# Nanobody mutations against a Chloroflexota virulence factor domain-containing protein

The target was a virulence factor domain-containing protein from Chloroflexota.

Target sequence: MTAKYQIIYWRDIPAQVKMKIGRKRSSRPLSARFMAAVDAAAMQAGLTDSDGYMAEWRMGDCQEIPGEPEAFAEALVAQLEADYPGDRLRQMVKQGGWEA

Starting nanobody, numbered sequentially along the chain: QVQLVESGGGLVQAGGSLRLSCVVSGSISGPYLMGWYRQAPGKQRELVAAIFTQGATAYVDSVKGRFTISKDNAKKTVYLQMNSLKPEDTADYFCNLLKITPRNEEVWGQGTQVTVSS

Modelled complex:
Amino acid sequence: MTAKYQIIYWRDIPAQVKMKIGRKRSSRPLSARFMAAVDAAAMQAGLTDSDGYMAEWRMGDCQEIPGEPEAFAEALVAQLEADYPGDRLRQMVKQGGWEA
Amino acid sequence: QVQLVESGGGLVQAGGSLRLSCVVSGSISGPYLMGWYRQAPGKQRELVAAIFTQGATAYVDSVKGRFTISKDNAKKTVYLQMNSLKPEDTADYFCNLLKITPRNEEVWGQGTQVTVSS
């Protein structure tokens, strides 16, 4: 049973993990601090209109999920939460949502 | 730059064991996922097992219970312990590192052949 995931980003800031299992789709959002960082980064970058803001959403490549999709997605979310502590997100906000 | 070098492949009888090693050279920053893939002749490459930086693991059903992915951070090495090998496990095995960023950069090893005889 092959399943795939994509991470949805605003510029370099991750926001959610999407999963595709056959024709079924689901998503897991990251904690609210990530969307708060996206909003702050958009303001920092001067992207206050909806067109400019919406143009910066990125979909990562689809990647295979080995094993049970829900457990994998849970582990991936936990990894992203751990790898983006508050100081890293604050630095990305200062850079308009970009990482270095 | 990051490079991956596999070793440990070879010929083994069905029911036997092998341990593959993947040595990582260079520096890696940011989130990444490492995995073992395999490709049998005439088949598509398939993911076999994956390990997160924080240690969580995942396996495809066909190897669950027989294969174990692990890592040794001090040696910068990822392992695949393969037990109870079957002829259908015969393939080239590749180590992979996927940077988890919008650009999804990947690094591949050269591969190591595993042949399981009946």

All structures and binding outcomes described here were computed, and none rests on an experimental measurement.

## The CDR loops and their target partners

P31T was predicted to bind worse than the starting nanobody, which remained the baseline. In CDR1, Pro31 had rested against target Asp83 and Tyr84, at the end of a helix. Threonine hydrogen-bonded to Asp83 and reached target Leu80, but left Tyr84. Elsewhere, binder Ala58 and Val60 lost packing contacts, and binder Arg103 lost its salt bridge to target Asp12. The new hydrogen bond apparently did not repay these losses.

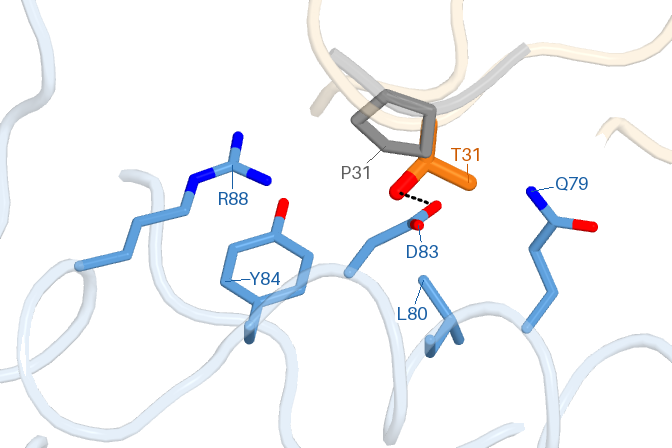
P31T beside target Leu80, Asp83 and Tyr84, with the old side chain in gray, the new one in orange and target residues in blue. Here and below, any dashes link polar atoms that lie close in one sampled model; the text follows the consensus of the predictions, so the two can differ.

R103M, in CDR3, sharply decreased predicted affinity. Binder Arg103 had formed a salt bridge with Asp12 in a target loop, and with methionine the nanobody could not be placed reliably on the target. Methionine is long and flexible but uncharged, so the charge pair may have been an important anchor for CDR3.

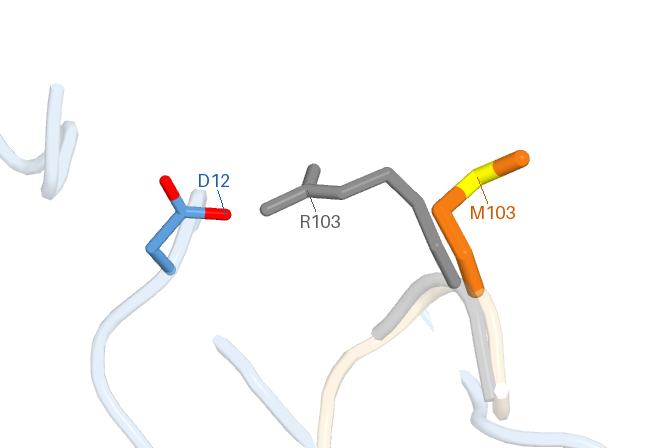
R103M shown with target Asp12.

Q54L was predicted to strengthen binding and became the baseline. In CDR2, Gln54 had lain against target Gln79 and Ala82, with its backbone hydrogen-bonded to Gln79. Leucine preserved all of this and also touched target Ala78. The methyl groups of these alanines give the helix a small nonpolar patch, which probably suited leucine better than a polar amide.

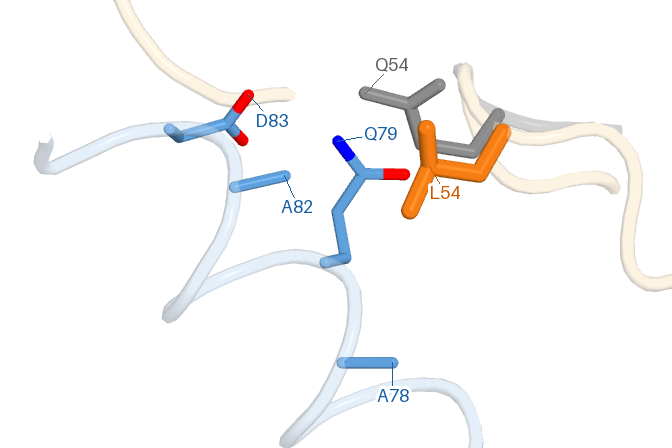
Q54L alongside target Ala78, Gln79 and Ala82.

Predicted binding was reduced when P31S was added to the Q54L baseline. Like threonine, serine hydrogen-bonded to target Asp83 and stayed against it, but gave up proline's contact with target Tyr84. This time no losses appeared elsewhere, which pointed to a local cause: the missing Tyr84 contact, or perhaps the backbone restraint that a proline ring provides.

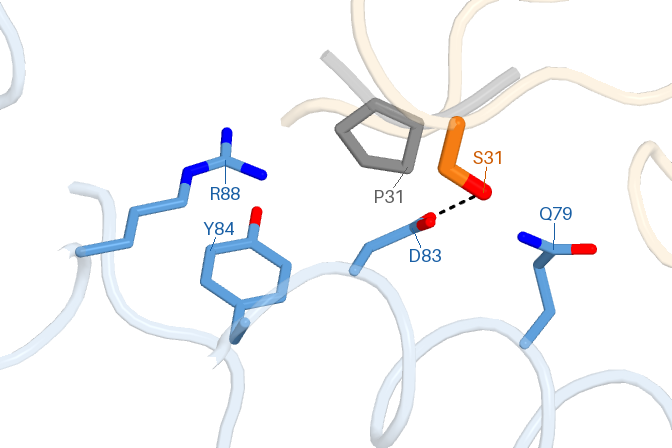
P31S near target Asp83 and Tyr84.

## CDR2 and CDR3 along the target's strands and loops

The Y59H mutant was predicted to bind more tightly, making Q54L/Y59H the baseline. At this CDR2 position, tyrosine and histidine both formed a main-chain hydrogen bond with the backbone of target Gly67. The only new contact lay elsewhere, between binder framework Leu47 and target Glu64. A small adjustment against this target loop was possible, but the contacts did not clearly explain the gain.

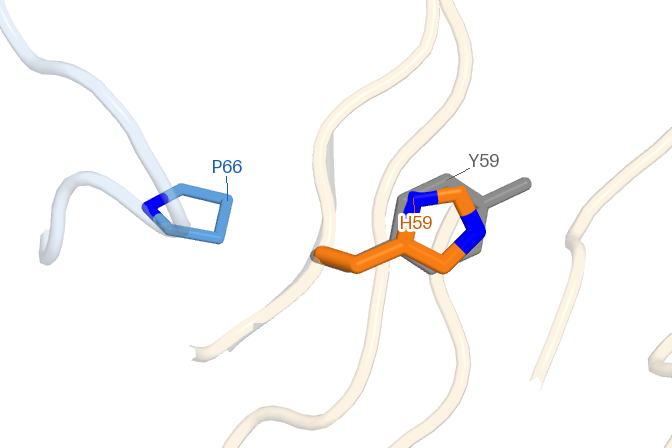
Y59H next to target Pro66.

L98M left predicted binding essentially unchanged and was not carried forward. Leu98, in CDR3, had leaned on target Gln63, and methionine did the same. Exchanging one medium-sized nonpolar side chain for another seemed to offer this loop nothing new.

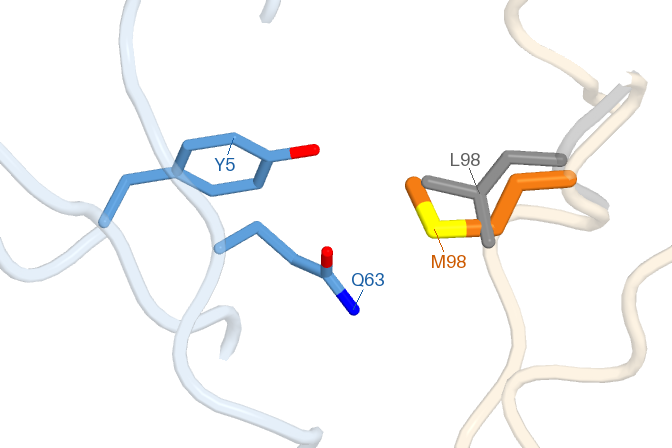
L98M with target Tyr5 and Gln63.

P102M was predicted to weaken binding greatly. In the baseline, CDR3 Pro102 sat against target Tyr9 and Asp12. Methionine kept Tyr9, traded Asp12 for target Arg58 and made a backbone hydrogen bond to target Asp61, which also gained a bond from binder Asn104. Farther away, binder His59 lost its bond to target Gly67, while binder Leu47 and Val60 parted from target Glu64 and Pro66, respectively. A rearranged CDR3 may have pulled the nanobody away from that loop.

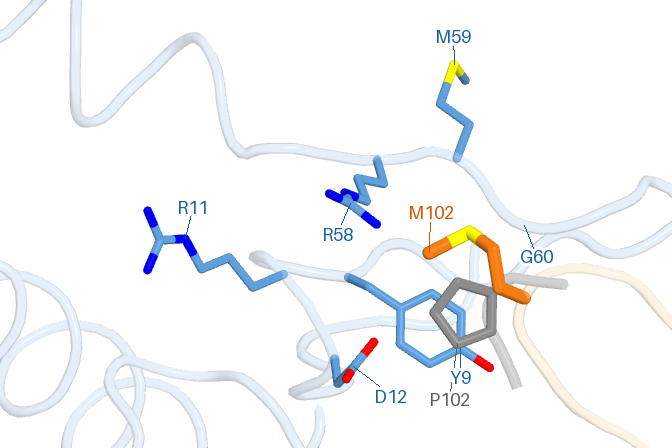
P102M among target Tyr9, Asp12 and Arg58.

With P102Q, predicted affinity also decreased steeply. Where proline had met target Tyr9 and Asp12, glutamine gave no dependable model of the complex, so its contacts could not be read. The poor showing of both a polar and a nonpolar flexible replacement suggested that proline's compact ring, or the loop shape it imposes, was what mattered.

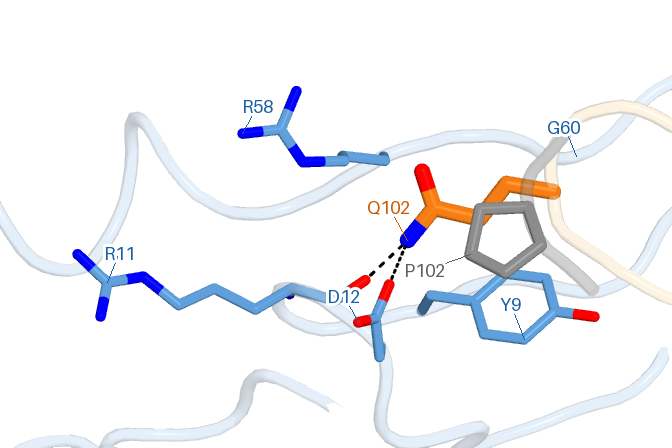
P102Q in the vicinity of target Tyr9, Asp12 and Arg58.

The L98Y mutant was predicted to bind about as well as the baseline, so leucine stayed. Tyrosine retained the contact with target Gln63, and binder Asn104 picked up an extra hydrogen bond to target Asp61, without evident benefit. Position 98 thus accepted branched, unbranched and aromatic side chains, as might be expected of a contact that does not require a close fit.

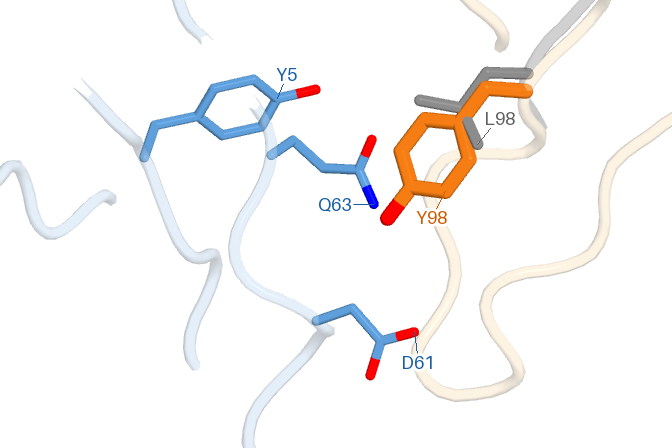
L98Y beside target Tyr5, Asp61 and Gln63.

## CDR1 and CDR2 on the target's helical face

P31T, now made on the Q54L/Y59H baseline, was again predicted to bind more weakly. Threonine once more touched target Leu80 and hydrogen-bonded to target Asp83, while proline's contact with target Tyr84 disappeared. The distant losses seen in the earlier threonine mutant did not recur, strengthening the inference that the cost arose at position 31 itself.

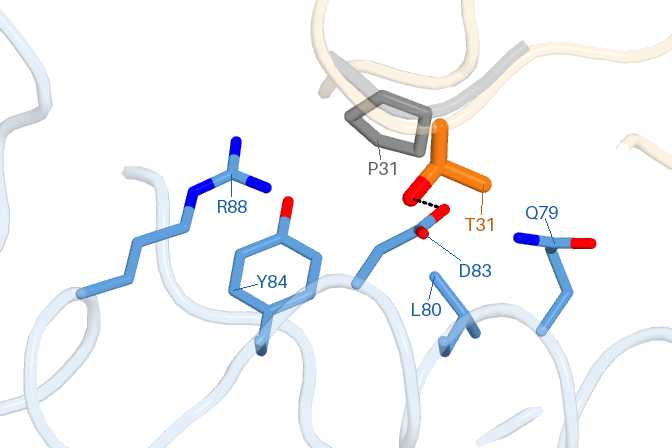
P31T with target Leu80, Asp83 and Tyr84.

Predicted binding was greatly reduced by F52L. The ring of CDR2 Phe52 had spanned target Phe72, Ala75, Leu76 and Gln79 along one face of the helix. Leucine reached only Ala75 and Leu76. Binder Asn104 also switched its hydrogen bond from the backbone of target Asp61 to the side chain. Hydrophobic character alone appeared insufficient at position 52, where the broad ring had supplied both reach and an aromatic partner for Phe72.

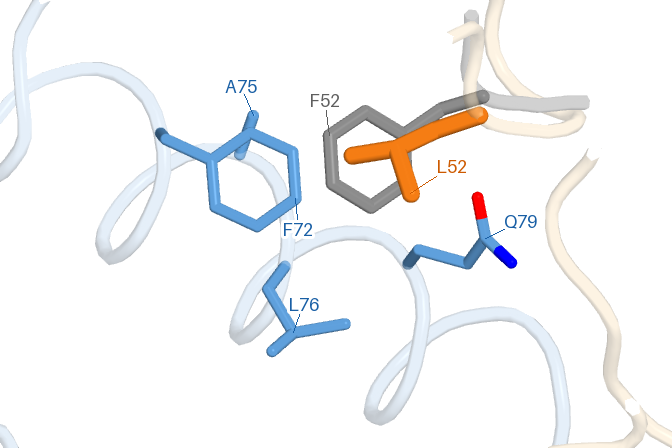
F52L facing target Phe72, Ala75, Leu76 and Gln79.

L54I made no appreciable difference to predicted affinity, and the baseline was kept. Leucine in this baseline touched target Gln79 and Ala82, whereas isoleucine touched target Ala78 and Gln79, preserving the backbone hydrogen bond to Gln79. Either aliphatic shape seemed to suit the patch. Binder Leu47 also lost its contact with target Glu64, which suggested that this contact counted for little by itself.

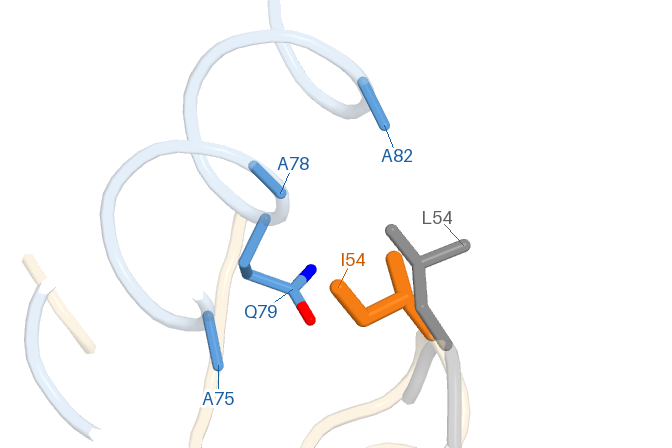
L54I next to target Ala78, Gln79 and Ala82.

The F52Y mutant was predicted to bind far worse. Tyrosine adds only a hydroxyl to the ring that had covered target Phe72, Ala75, Leu76 and Gln79, yet no convincing bound arrangement emerged. This largely nonpolar site may have lacked the room or a hydrogen-bond partner for the hydroxyl, although no reliable structure was available to check this.

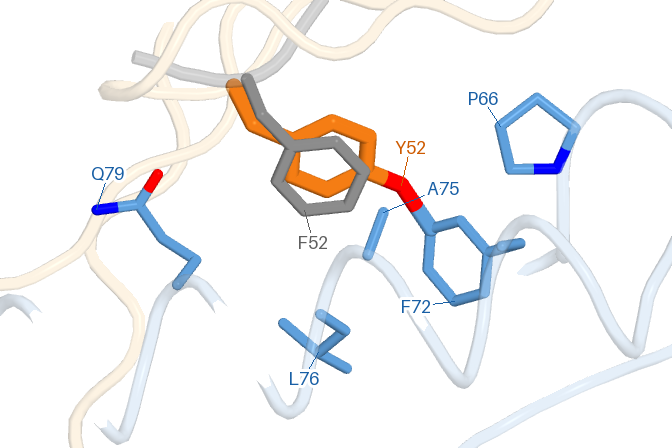
F52Y shown with target Phe72, Ala75, Leu76 and Gln79.

G30R increased predicted affinity and joined Q54L and Y59H in the baseline. In CDR1, Gly30 had only grazed target Arg88. Arginine lay against target Asp83 and formed a salt bridge with it, while its backbone hydrogen-bonded to Arg88. The gain plausibly came from giving the acidic Asp83 a positive partner while the neighbouring binder Pro31 kept its own contacts.

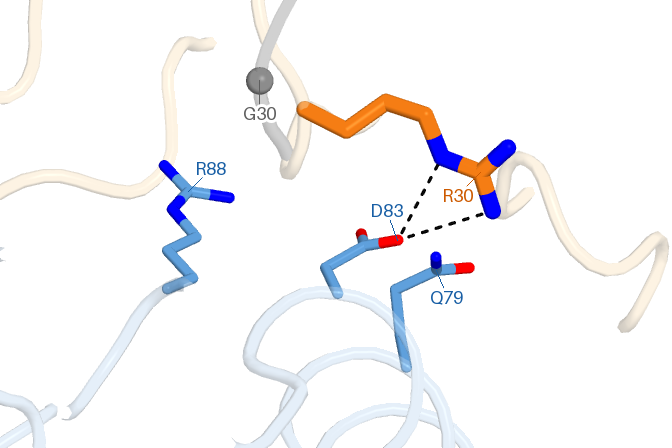
G30R near target Gln79, Asp83 and Arg88.

Against this new baseline, L54K was predicted to weaken binding severely. Leucine had packed against target Gln79 and Ala82, but lysine scarcely reached them, and the backbone hydrogen bond to Gln79 was gone. Binder Arg30 also left target Asp83 and Arg88 for the backbone of target Glu99. New contacts from binder Pro31 to target Arg88 and binder Ala58 to target Phe72 did not compensate. A charge was probably ill suited to the alanine patch, and the disturbance seemed to spread to CDR1.

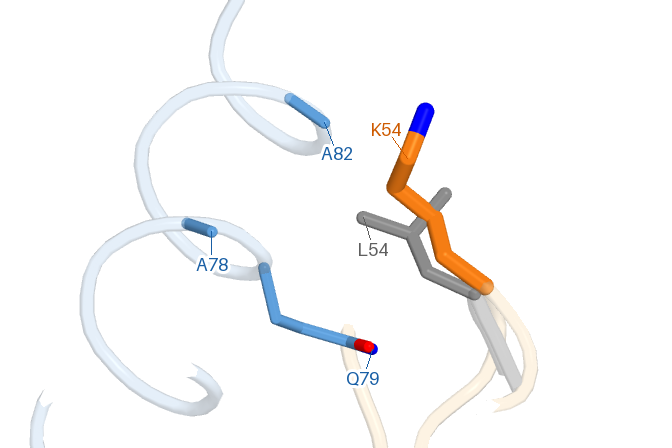
L54K alongside target Ala78, Gln79 and Ala82.

L54H likewise brought a large decrease in predicted affinity. Histidine settled against target Ala75, Ala78 and Gln79 and hydrogen-bonded to the Ala75 backbone, giving up leucine's Ala82 contact and backbone bond to Gln79. Binder Tyr32 gained a backbone bond to target Gln79, but binder Arg30 again abandoned target Asp83 and Arg88 for Glu99. The polar ring found partners, apparently at the price of shifting both loops from their favoured positions.

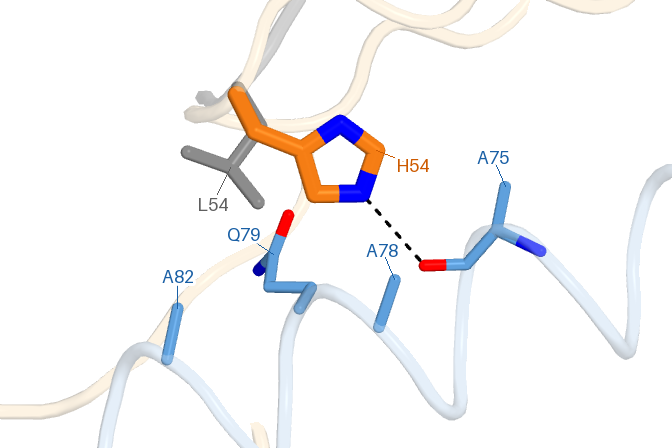
L54H beside target Ala75, Ala78, Gln79 and Ala82.

The P31Y mutant was predicted to bind more weakly. Unlike proline, which rested on target Asp83 and Tyr84, tyrosine made no consistent contact with the target. Binder Arg30 lost its interactions with target Asp83 and its backbone bond to target Arg88. It formed a salt bridge with target Glu99 instead, with its charge now close to the similarly positive Arg88. Small polar and large aromatic replacements had all fallen short, consistent with proline fitting this spot and shaping CDR1.

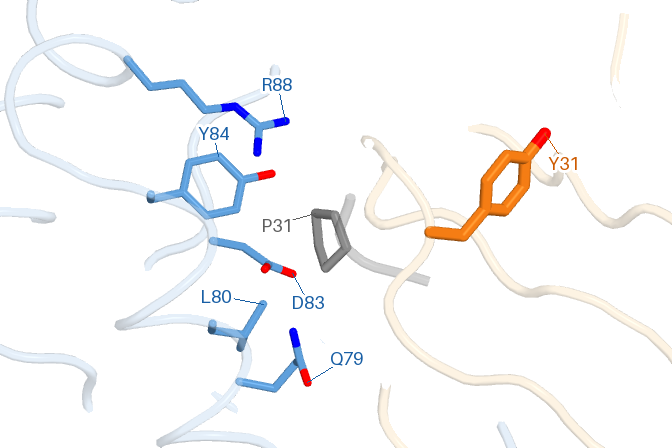
P31Y with target Asp83, Tyr84 and Arg88.

A58M reduced predicted binding and was set aside. In the baseline, CDR2 Ala58 touched target Pro66. Methionine kept that contact and extended to target Ala71 and Phe72, with no losses elsewhere, so the contacts did not account for the result. Crowding or the cost of immobilizing a flexible side chain may have contributed.

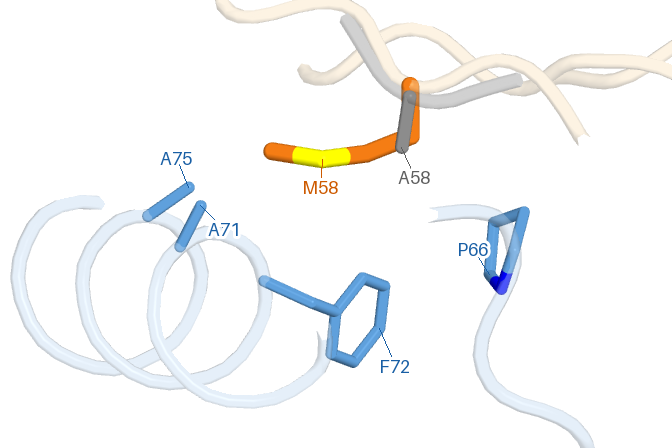
A58M among target Pro66, Ala71 and Phe72.

## The whole interface

The best design was G30R/Q54L/Y59H. It was predicted to bind far better than the starting nanobody, and its interface was modelled with confidence.

Final sequence: QVQLVESGGGLVQAGGSLRLSCVVSGSISRPYLMGWYRQAPGKQRELVAAIFTLGATAHVDSVKGRFTISKDNAKKTVYLQMNSLKPEDTADYFCNLLKITPRNEEVWGQGTQVTVSS

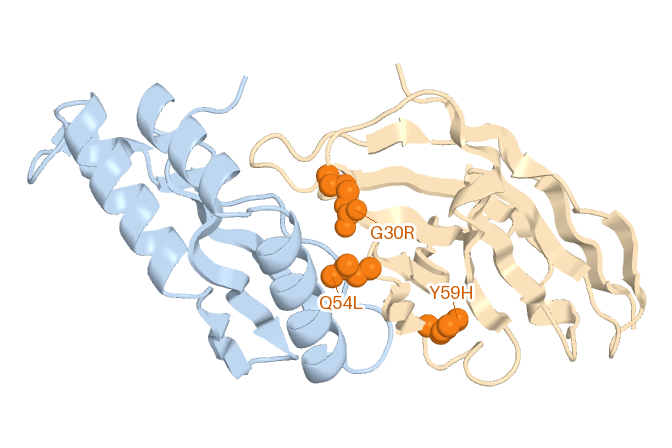
The whole final complex, with the target in pale blue, the binder in pale orange and the G30R/Q54L/Y59H side chains as orange spheres.

On the target's helical face, the predictions favoured phenylalanine at binder position 52, covering target Phe72, Ala75, Leu76 and Gln79, with binder Leu33 also meeting Phe72. Neither leucine nor tyrosine could replace that ring. At binder position 54 they favoured leucine or isoleucine over glutamine, and strongly disfavoured lysine and histidine. At the helix end, they preferred binder Arg30 paired with target Asp83, and binder Pro31 against target Asp83 and Tyr84.

Across the target's strands and loops, the predictions favoured keeping binder Pro102 against target Tyr9 and the positive binder Arg103 opposite target Asp12. Near target Pro66 and Gly67, a small alanine was preferred to methionine at binder position 58, and histidine to tyrosine at 59, for reasons that stayed unclear. Binder position 98 tolerated leucine, methionine or tyrosine.

The changes to avoid, on this computed evidence, were replacing either interface proline, altering the Phe52 ring, removing the Arg103 charge and putting a charged or polar side chain at position 54. Extra hydrogen bonds or packing were no guarantee of tighter predicted binding, particularly when established contacts were lost in exchange.